# Substitutions in a minibinder against aldehyde-activating protein

The target is aldehyde-activating protein from Alphaproteobacteria.

Target sequence: MSQSETRGGGCLCGKIRYSVPSEPAGVVVCHCEDCQKQTASAFSLIAIYQQADVAVQGECSVFETTGASGSPVQRNFCGNCGSPIYSETHSGREAGLAFLKAGTLDDVSDLAPTAHFWVSSKQPWVQLPEGAVAIPKE

Starting binder sequence: QSAAEMRRQYDLAKLEIKRFAKENGGVDENDLTKAEQEQIVKDMVRDHPEFTEADAEFALILHLAMLAQ

Here is the predicted structure of the unmutated complex.
Amino acid sequence: MSQSETRGGGCLCGKIRYSVPSEPAGVVVCHCEDCQKQTASAFSLIAIYQQADVAVQGECSVFETTGASGSPVQRNFCGNCGSPIYSETHSGREAGLAFLKAGTLDDVSDLAPTAHFWVSSKQPWVQLPEGAVAIPKE
Amino acid sequence: QSAAEMRRQYDLAKLEIKRFAKENGGVDENDLTKAEQEQIVKDMVRDHPEFTEADAEFALILHLAMLAQ
Repeated sequence: MSQSETRGGGCLCGKIRYSVPSEPAGVVVCHCEDCQKQTASAFSLIAIYQQADVAVQGECSVFETTGASGSPVQRNFCGNCGSPIYSETHSGREAGLAFLKAGTLDDVSDLAPTAHFWVSSKQPWVQLPEGAVAIPKE
Repeated sequence: QSAAEMRRQYDLAKLEIKRFAKENGGVDENDLTKAEQEQIVKDMVRDHPEFTEADAEFALILHLAMLAQ
């Protein structure tokens, strides 16, 4: 694979680095309260990948929660600097999807979101793009 | 128009997951395997022939992403 077919990213301190395909399966924004707290922001920008396509160097720490939908969520982050890297729910039987915190990518300038999740908890001063797909909750 | 159709496809993906889980044992609707995802995409296109496989897969992936938050 050429360099142009992957993109890289990592945590603030550099102890965690990763490589993913250049094109994610999707890019979304989540407005749920857990995403706001985990990212320390009004929302989380998420790039969706197959778990098998995410190559991570370094060891993430893991915090498991019950997500806003009631599903278990494993939240992977850098234990040294606190940067959230990716989340996943996956079958114990097989690998599934990975939900990358897109702000940790080296370059996200071309990854505009197409959908907004959990907009019922969106901060009132955040405006969605006109025509955006908005999903209030489950 | 595109947003409305994407939302419709998203809602239909949720219904197809429930149907698939009802018809097949051992399925966790909140943690689908890759093989289960692939079959649900085929079921979506079978039941809704106006969908491409790419659109059906995208709708399914959006729902799975929502569940992962």

All structures and binding outcomes here are computed predictions, not measurements.

## A3Y and Q69W

What happens when the binder takes A3Y in helix 1 and Q69W at its C-terminus?

Predicted affinity decreases. Q69 lies against target C30 and C35 and has a backbone hydrogen bond with target R75. Tryptophan reaches target V28, I46, F99, F117 and W118 but gives up C35 and R75. Position 3 only grazes the target either way, so the terminal trade is the likelier cause, though it is not isolated.

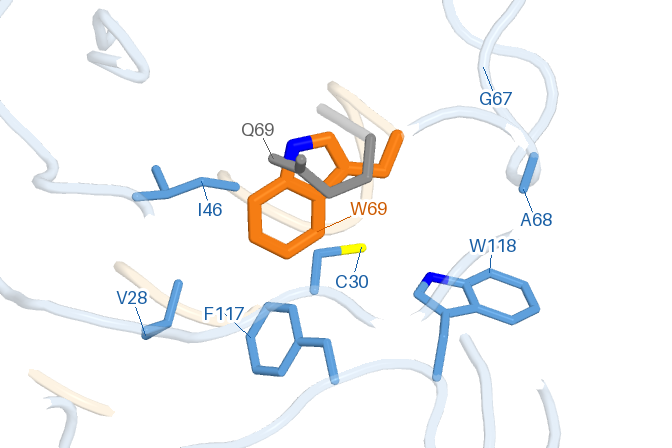
Q69W near target C30, I46, F117 and W118, with the old side chain gray, the new one orange and target residues blue. Only one of the repeated predictions is pictured each time, with dashes for its possible hydrogen bonds; the description keeps to bonds found in a majority of the models.

## A68R

How does the starting binder respond to A68R, at the end of helix 3?

The substitution is predicted to weaken binding. Arginine keeps alanine's contact with target F99, adds target S71 and hydrogen-bonds to the backbone of target P72. Placing a bulky, charged group beside a hydrophobic surface may cost more than those contacts return.

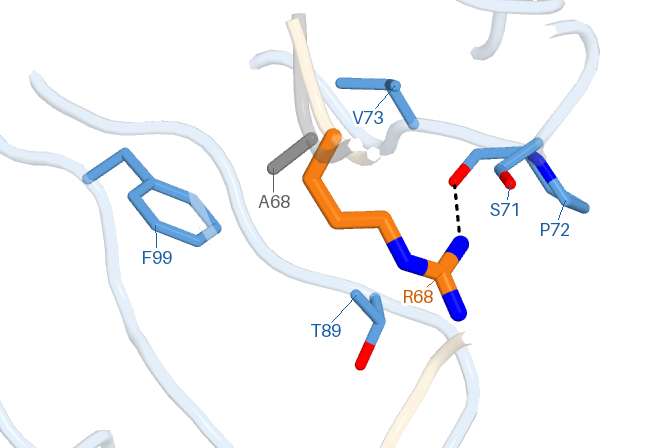
A68R with target S71, P72 and F99.

## R7K

Can lysine stand in for arginine in helix 1, as R7K?

Predicted affinity stays about the same. R7 only brushes target A134, I135 and P136, so little seems lost when lysine makes no lasting contact. The starting binder remains the running best.

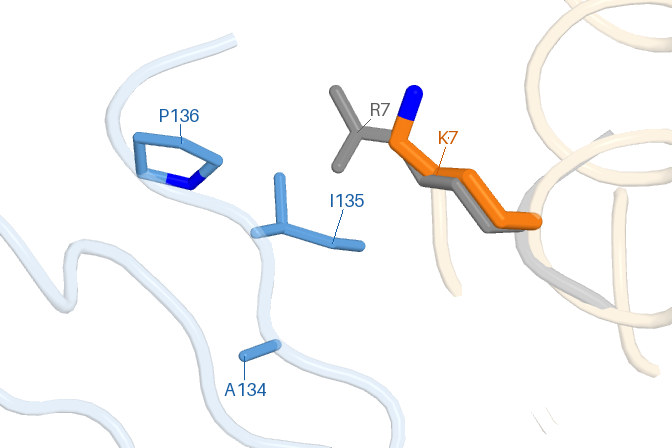
R7K beside target A134, I135 and P136.

## L62G and L64R

What follows from replacing two helix 3 leucines, with L62G and L64R?

The pair is predicted to destabilize the complex. Glycine gives up the packing of L62 against target A115 and F117, and binder A65 also loses F117. R64 still meets target L97. Lost hydrophobic cover and glycine's poor helix propensity are plausible causes, though the new charge may contribute.

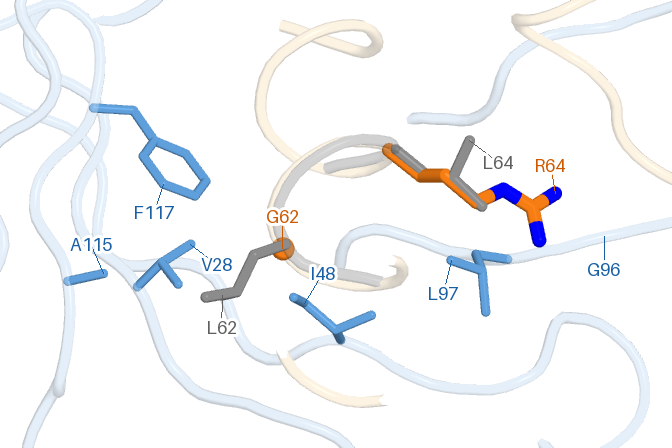
L62G and L64R with target L97, A115 and F117.

## M6R

Does M6R, a new charge in helix 1, make a difference?

Modelled binding is essentially unchanged, and the substitution is not kept. Arginine rests against target V133 as methionine does, perhaps using the hydrocarbon part of its side chain.

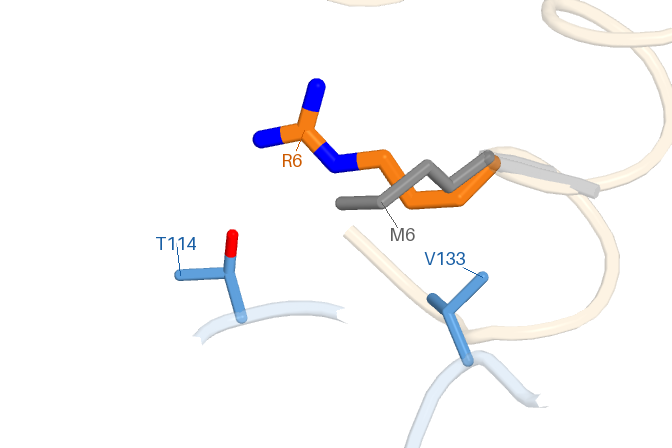
M6R near target T114 and V133.

## A65N

How does helix 3 respond to A65N?

This design is far less likely to bind, by the model. A65 nestles against target I48, F99 and F117, whereas asparagine keeps only F99. The binder shifts, and its I61 also loses target I48. This hydrophobic patch probably offers a larger, polar side chain neither room nor hydrogen-bond partners.

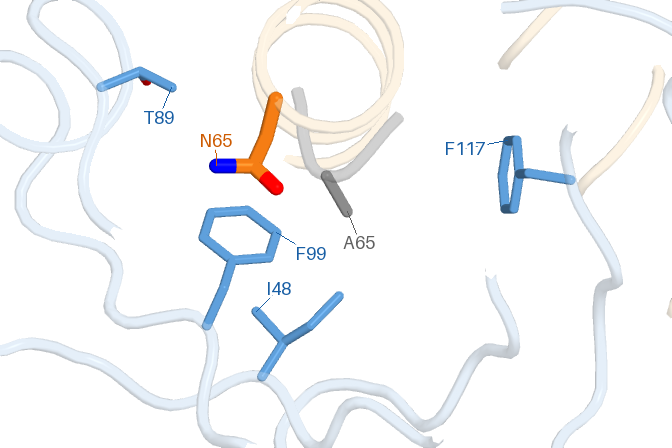
A65N among target I48, F99 and F117.

## E23R

What does the helix 1 charge reversal E23R do?

It is predicted to strengthen binding, and this design becomes the running best. Neither side chain holds a contact with the target, so there is no direct explanation. Elsewhere, binder R7 settles against target V133 and I135, and binder N30 gains a backbone hydrogen bond with target S71, while binder T33, L62 and L64 lose some packing.

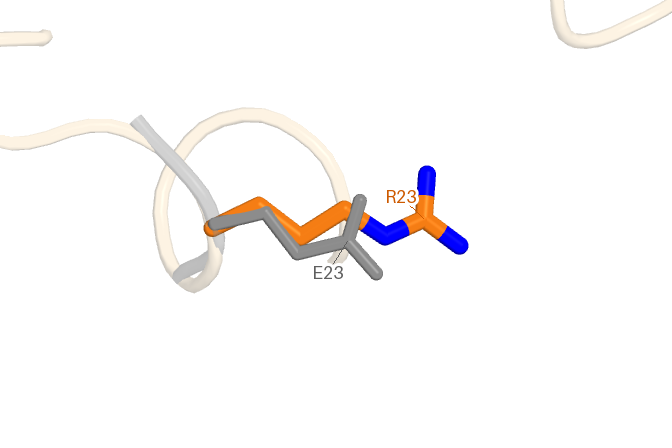
E23R, with the old binder laid onto the new pose and no target residue near enough to draw.

## F58V

With R23 in place, what is the effect of F58V in helix 3?

Predicted affinity hardly moves, and F58 stays. Its ring only skims target A25 and T114, which may be why valine can drop those contacts at no clear cost.

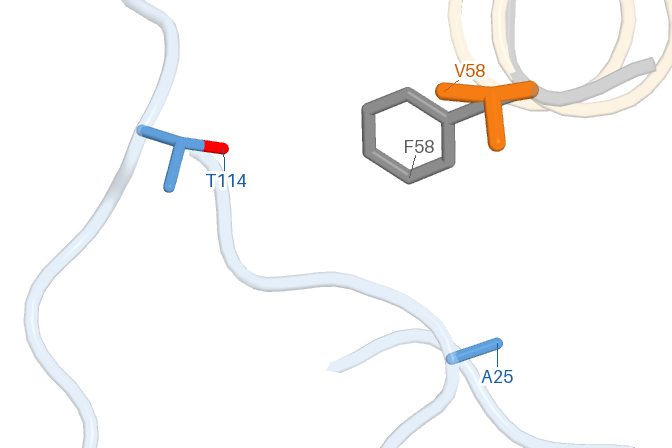
F58V with target A25 and T114.

## M6I

How does a branched side chain fare in helix 1, with M6I?

Predicted affinity increases, and M6I joins E23R in the running best. Isoleucine keeps target V133 and adds target T114. Binder F58 now meets T114 too, and binder L64 regains target L97. Since flexible methionine and arginine perform alike, the more rigid, branched shape may fit this surface better.

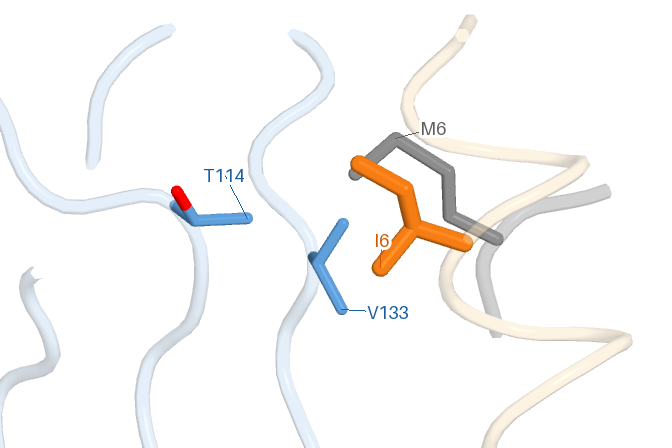
M6I beside target T114 and V133.

## Q37L and M66S

What comes of combining Q37L in helix 2 with M66S in helix 3?

The combination is predicted to weaken binding and is dropped. Leucine trades the hydrogen bond from Q37 to the backbone of target S91 for packing against target E94 and A95. Binder D31 also loses its bond to S91, though binder L32 gains one. Serine keeps target F117 but loses methionine's contact with target E138. Either substitution could be responsible.

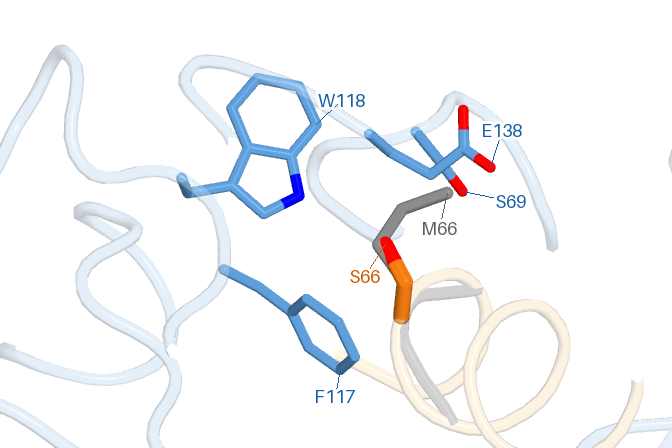
M66S with target F117, W118 and E138.

## Q9S and M66Q

And if Q9S in helix 1 accompanies M66Q?

Together they are predicted to stabilize the complex, and both enter the running best. Position 9 has no lasting target contact before or after. Q66 keeps target F117 and E138, while binder L62 regains F117 and binder L64 loses target L97. Glutamine offers roughly methionine's reach with a polar tip that may suit the acidic E138, but neither substitution is tested alone.

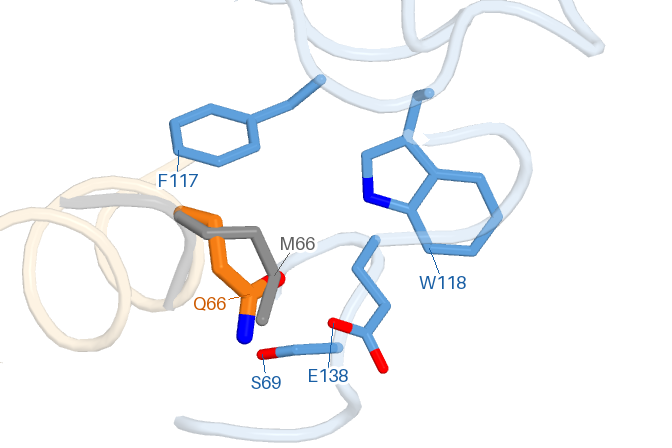
M66Q with target F117, W118 and E138.

## A3Q

Does A3Q, near the start of helix 1, alter the prediction?

The design is about as likely to bind as the running best, by the model, and is not kept. Alanine grazes target G131 and V133; glutamine extends this to target E130 and A132 without packing firmly.

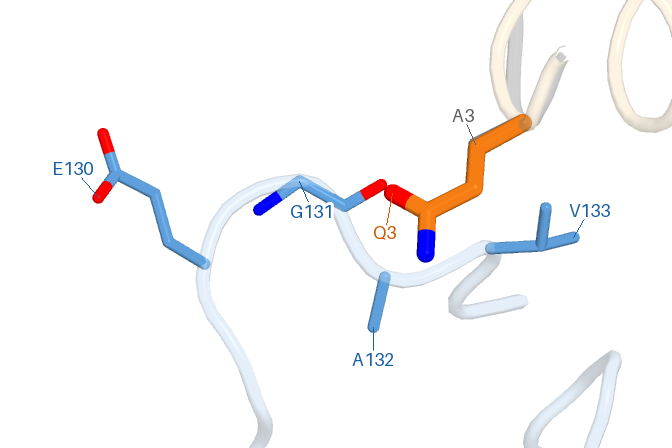
A3Q near target E130, G131, A132 and V133.

## L32I

What does L32I do in the loop between helices 1 and 2?

Predicted affinity decreases, so L32 stays. Both isomers touch target S91 and E94 only lightly, leaving the result unexplained locally. Farther away, binder L62 loses target F117 as binder L64 regains target L97. Branching nearer the backbone might reshape the loop and change how helix 3 sits.

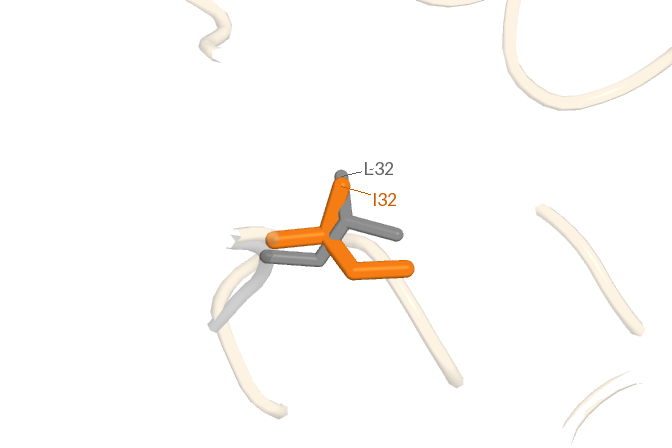
L32I, with no target residue near enough to draw.

## A3L

What if position 3 takes a larger aliphatic side chain, with A3L?

Predicted binding is much the same, and A3 stays. Leucine turns alanine's glancing contact with target V133 into real packing, and binder L64 regains target L97. Extra contact at this edge appears to be worth little.

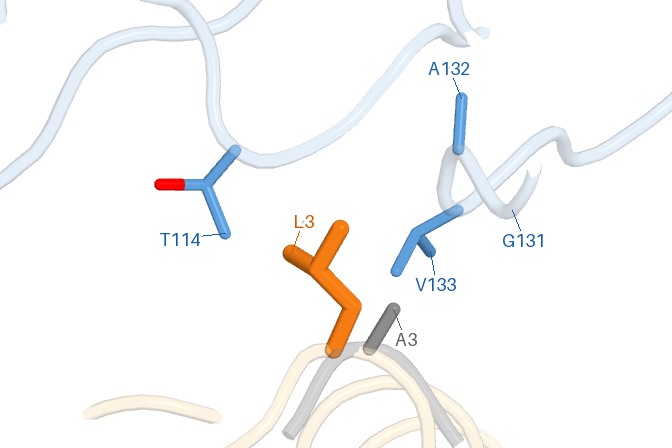
A3L near target T114, G131 and V133.

## Y10N

How does the running best respond to Y10N in helix 1?

The substitution is predicted to weaken binding greatly and is discarded. Y10 lies against target F117 and I135 and hydrogen-bonds to target E138; asparagine merely brushes I135. The binder shifts, and its R7 loses target V133 and I135. Tyrosine seems to anchor the helix by combining a broad ring with a polar tip.

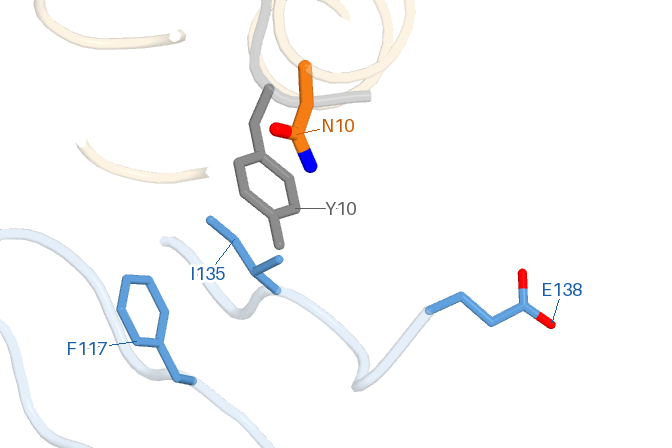
Y10N with target F117, I135 and E138.

## T33N and F58R

What results from T33N in the loop before helix 2, together with F58R in helix 3?

Predicted affinity is about level, and neither is kept. Asparagine packs against target E94, which threonine only skims, while arginine loses the contact of F58 with target T114. Both effects may be small, or they may cancel.

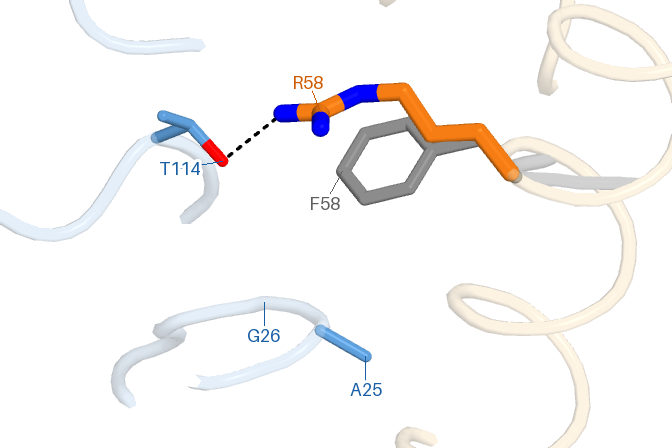
F58R near target A25, G26 and T114.

## E23R, M6I, Q9S and M66Q together

The best design overall carries these four substitutions. By the model, it is far more likely to bind than the starting binder, and its interface is predicted with confidence.

Final binder sequence: QSAAEIRRSYDLAKLEIKRFAKRNGGVDENDLTKAEQEQIVKDMVRDHPEFTEADAEFALILHLAQLAQ

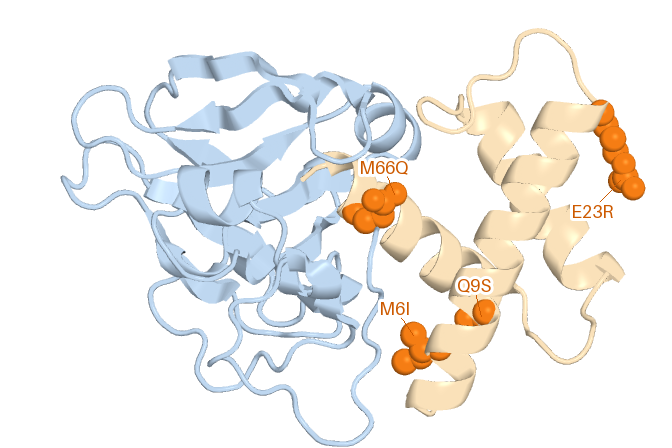
The final complex, with the target pale blue, the binder pale orange and side chains that differ from the start as orange spheres.

The predictions favor a binder whose helix 3 covers the hydrophobic target residues I48, L97, F99 and F117, using aliphatic side chains at 61 and 62 and small alanines at 65 and 68. They also favor keeping a side chain at 66 long enough to span target F117 and E138, and glutamine at 69 beside target C30, C35 and R75. The evidence for 62, 66 and 69 comes from paired substitutions, and that for 61 from contacts alone.

On helix 1, the favored residues are tyrosine at 10 and isoleucine at 6, with arginine at 23 apparently helping indirectly. Binder K14 forms a salt bridge with target E138, and binder D31 and Q37 hydrogen-bond to the backbone of target S91. Binder positions 3 and 58 appear tolerant.

Above all, the predictions argue against asparagine at binder positions 10 and 65. They also disfavor arginine at 68, isoleucine at 32, and the pairing of glycine at 62 with arginine at 64.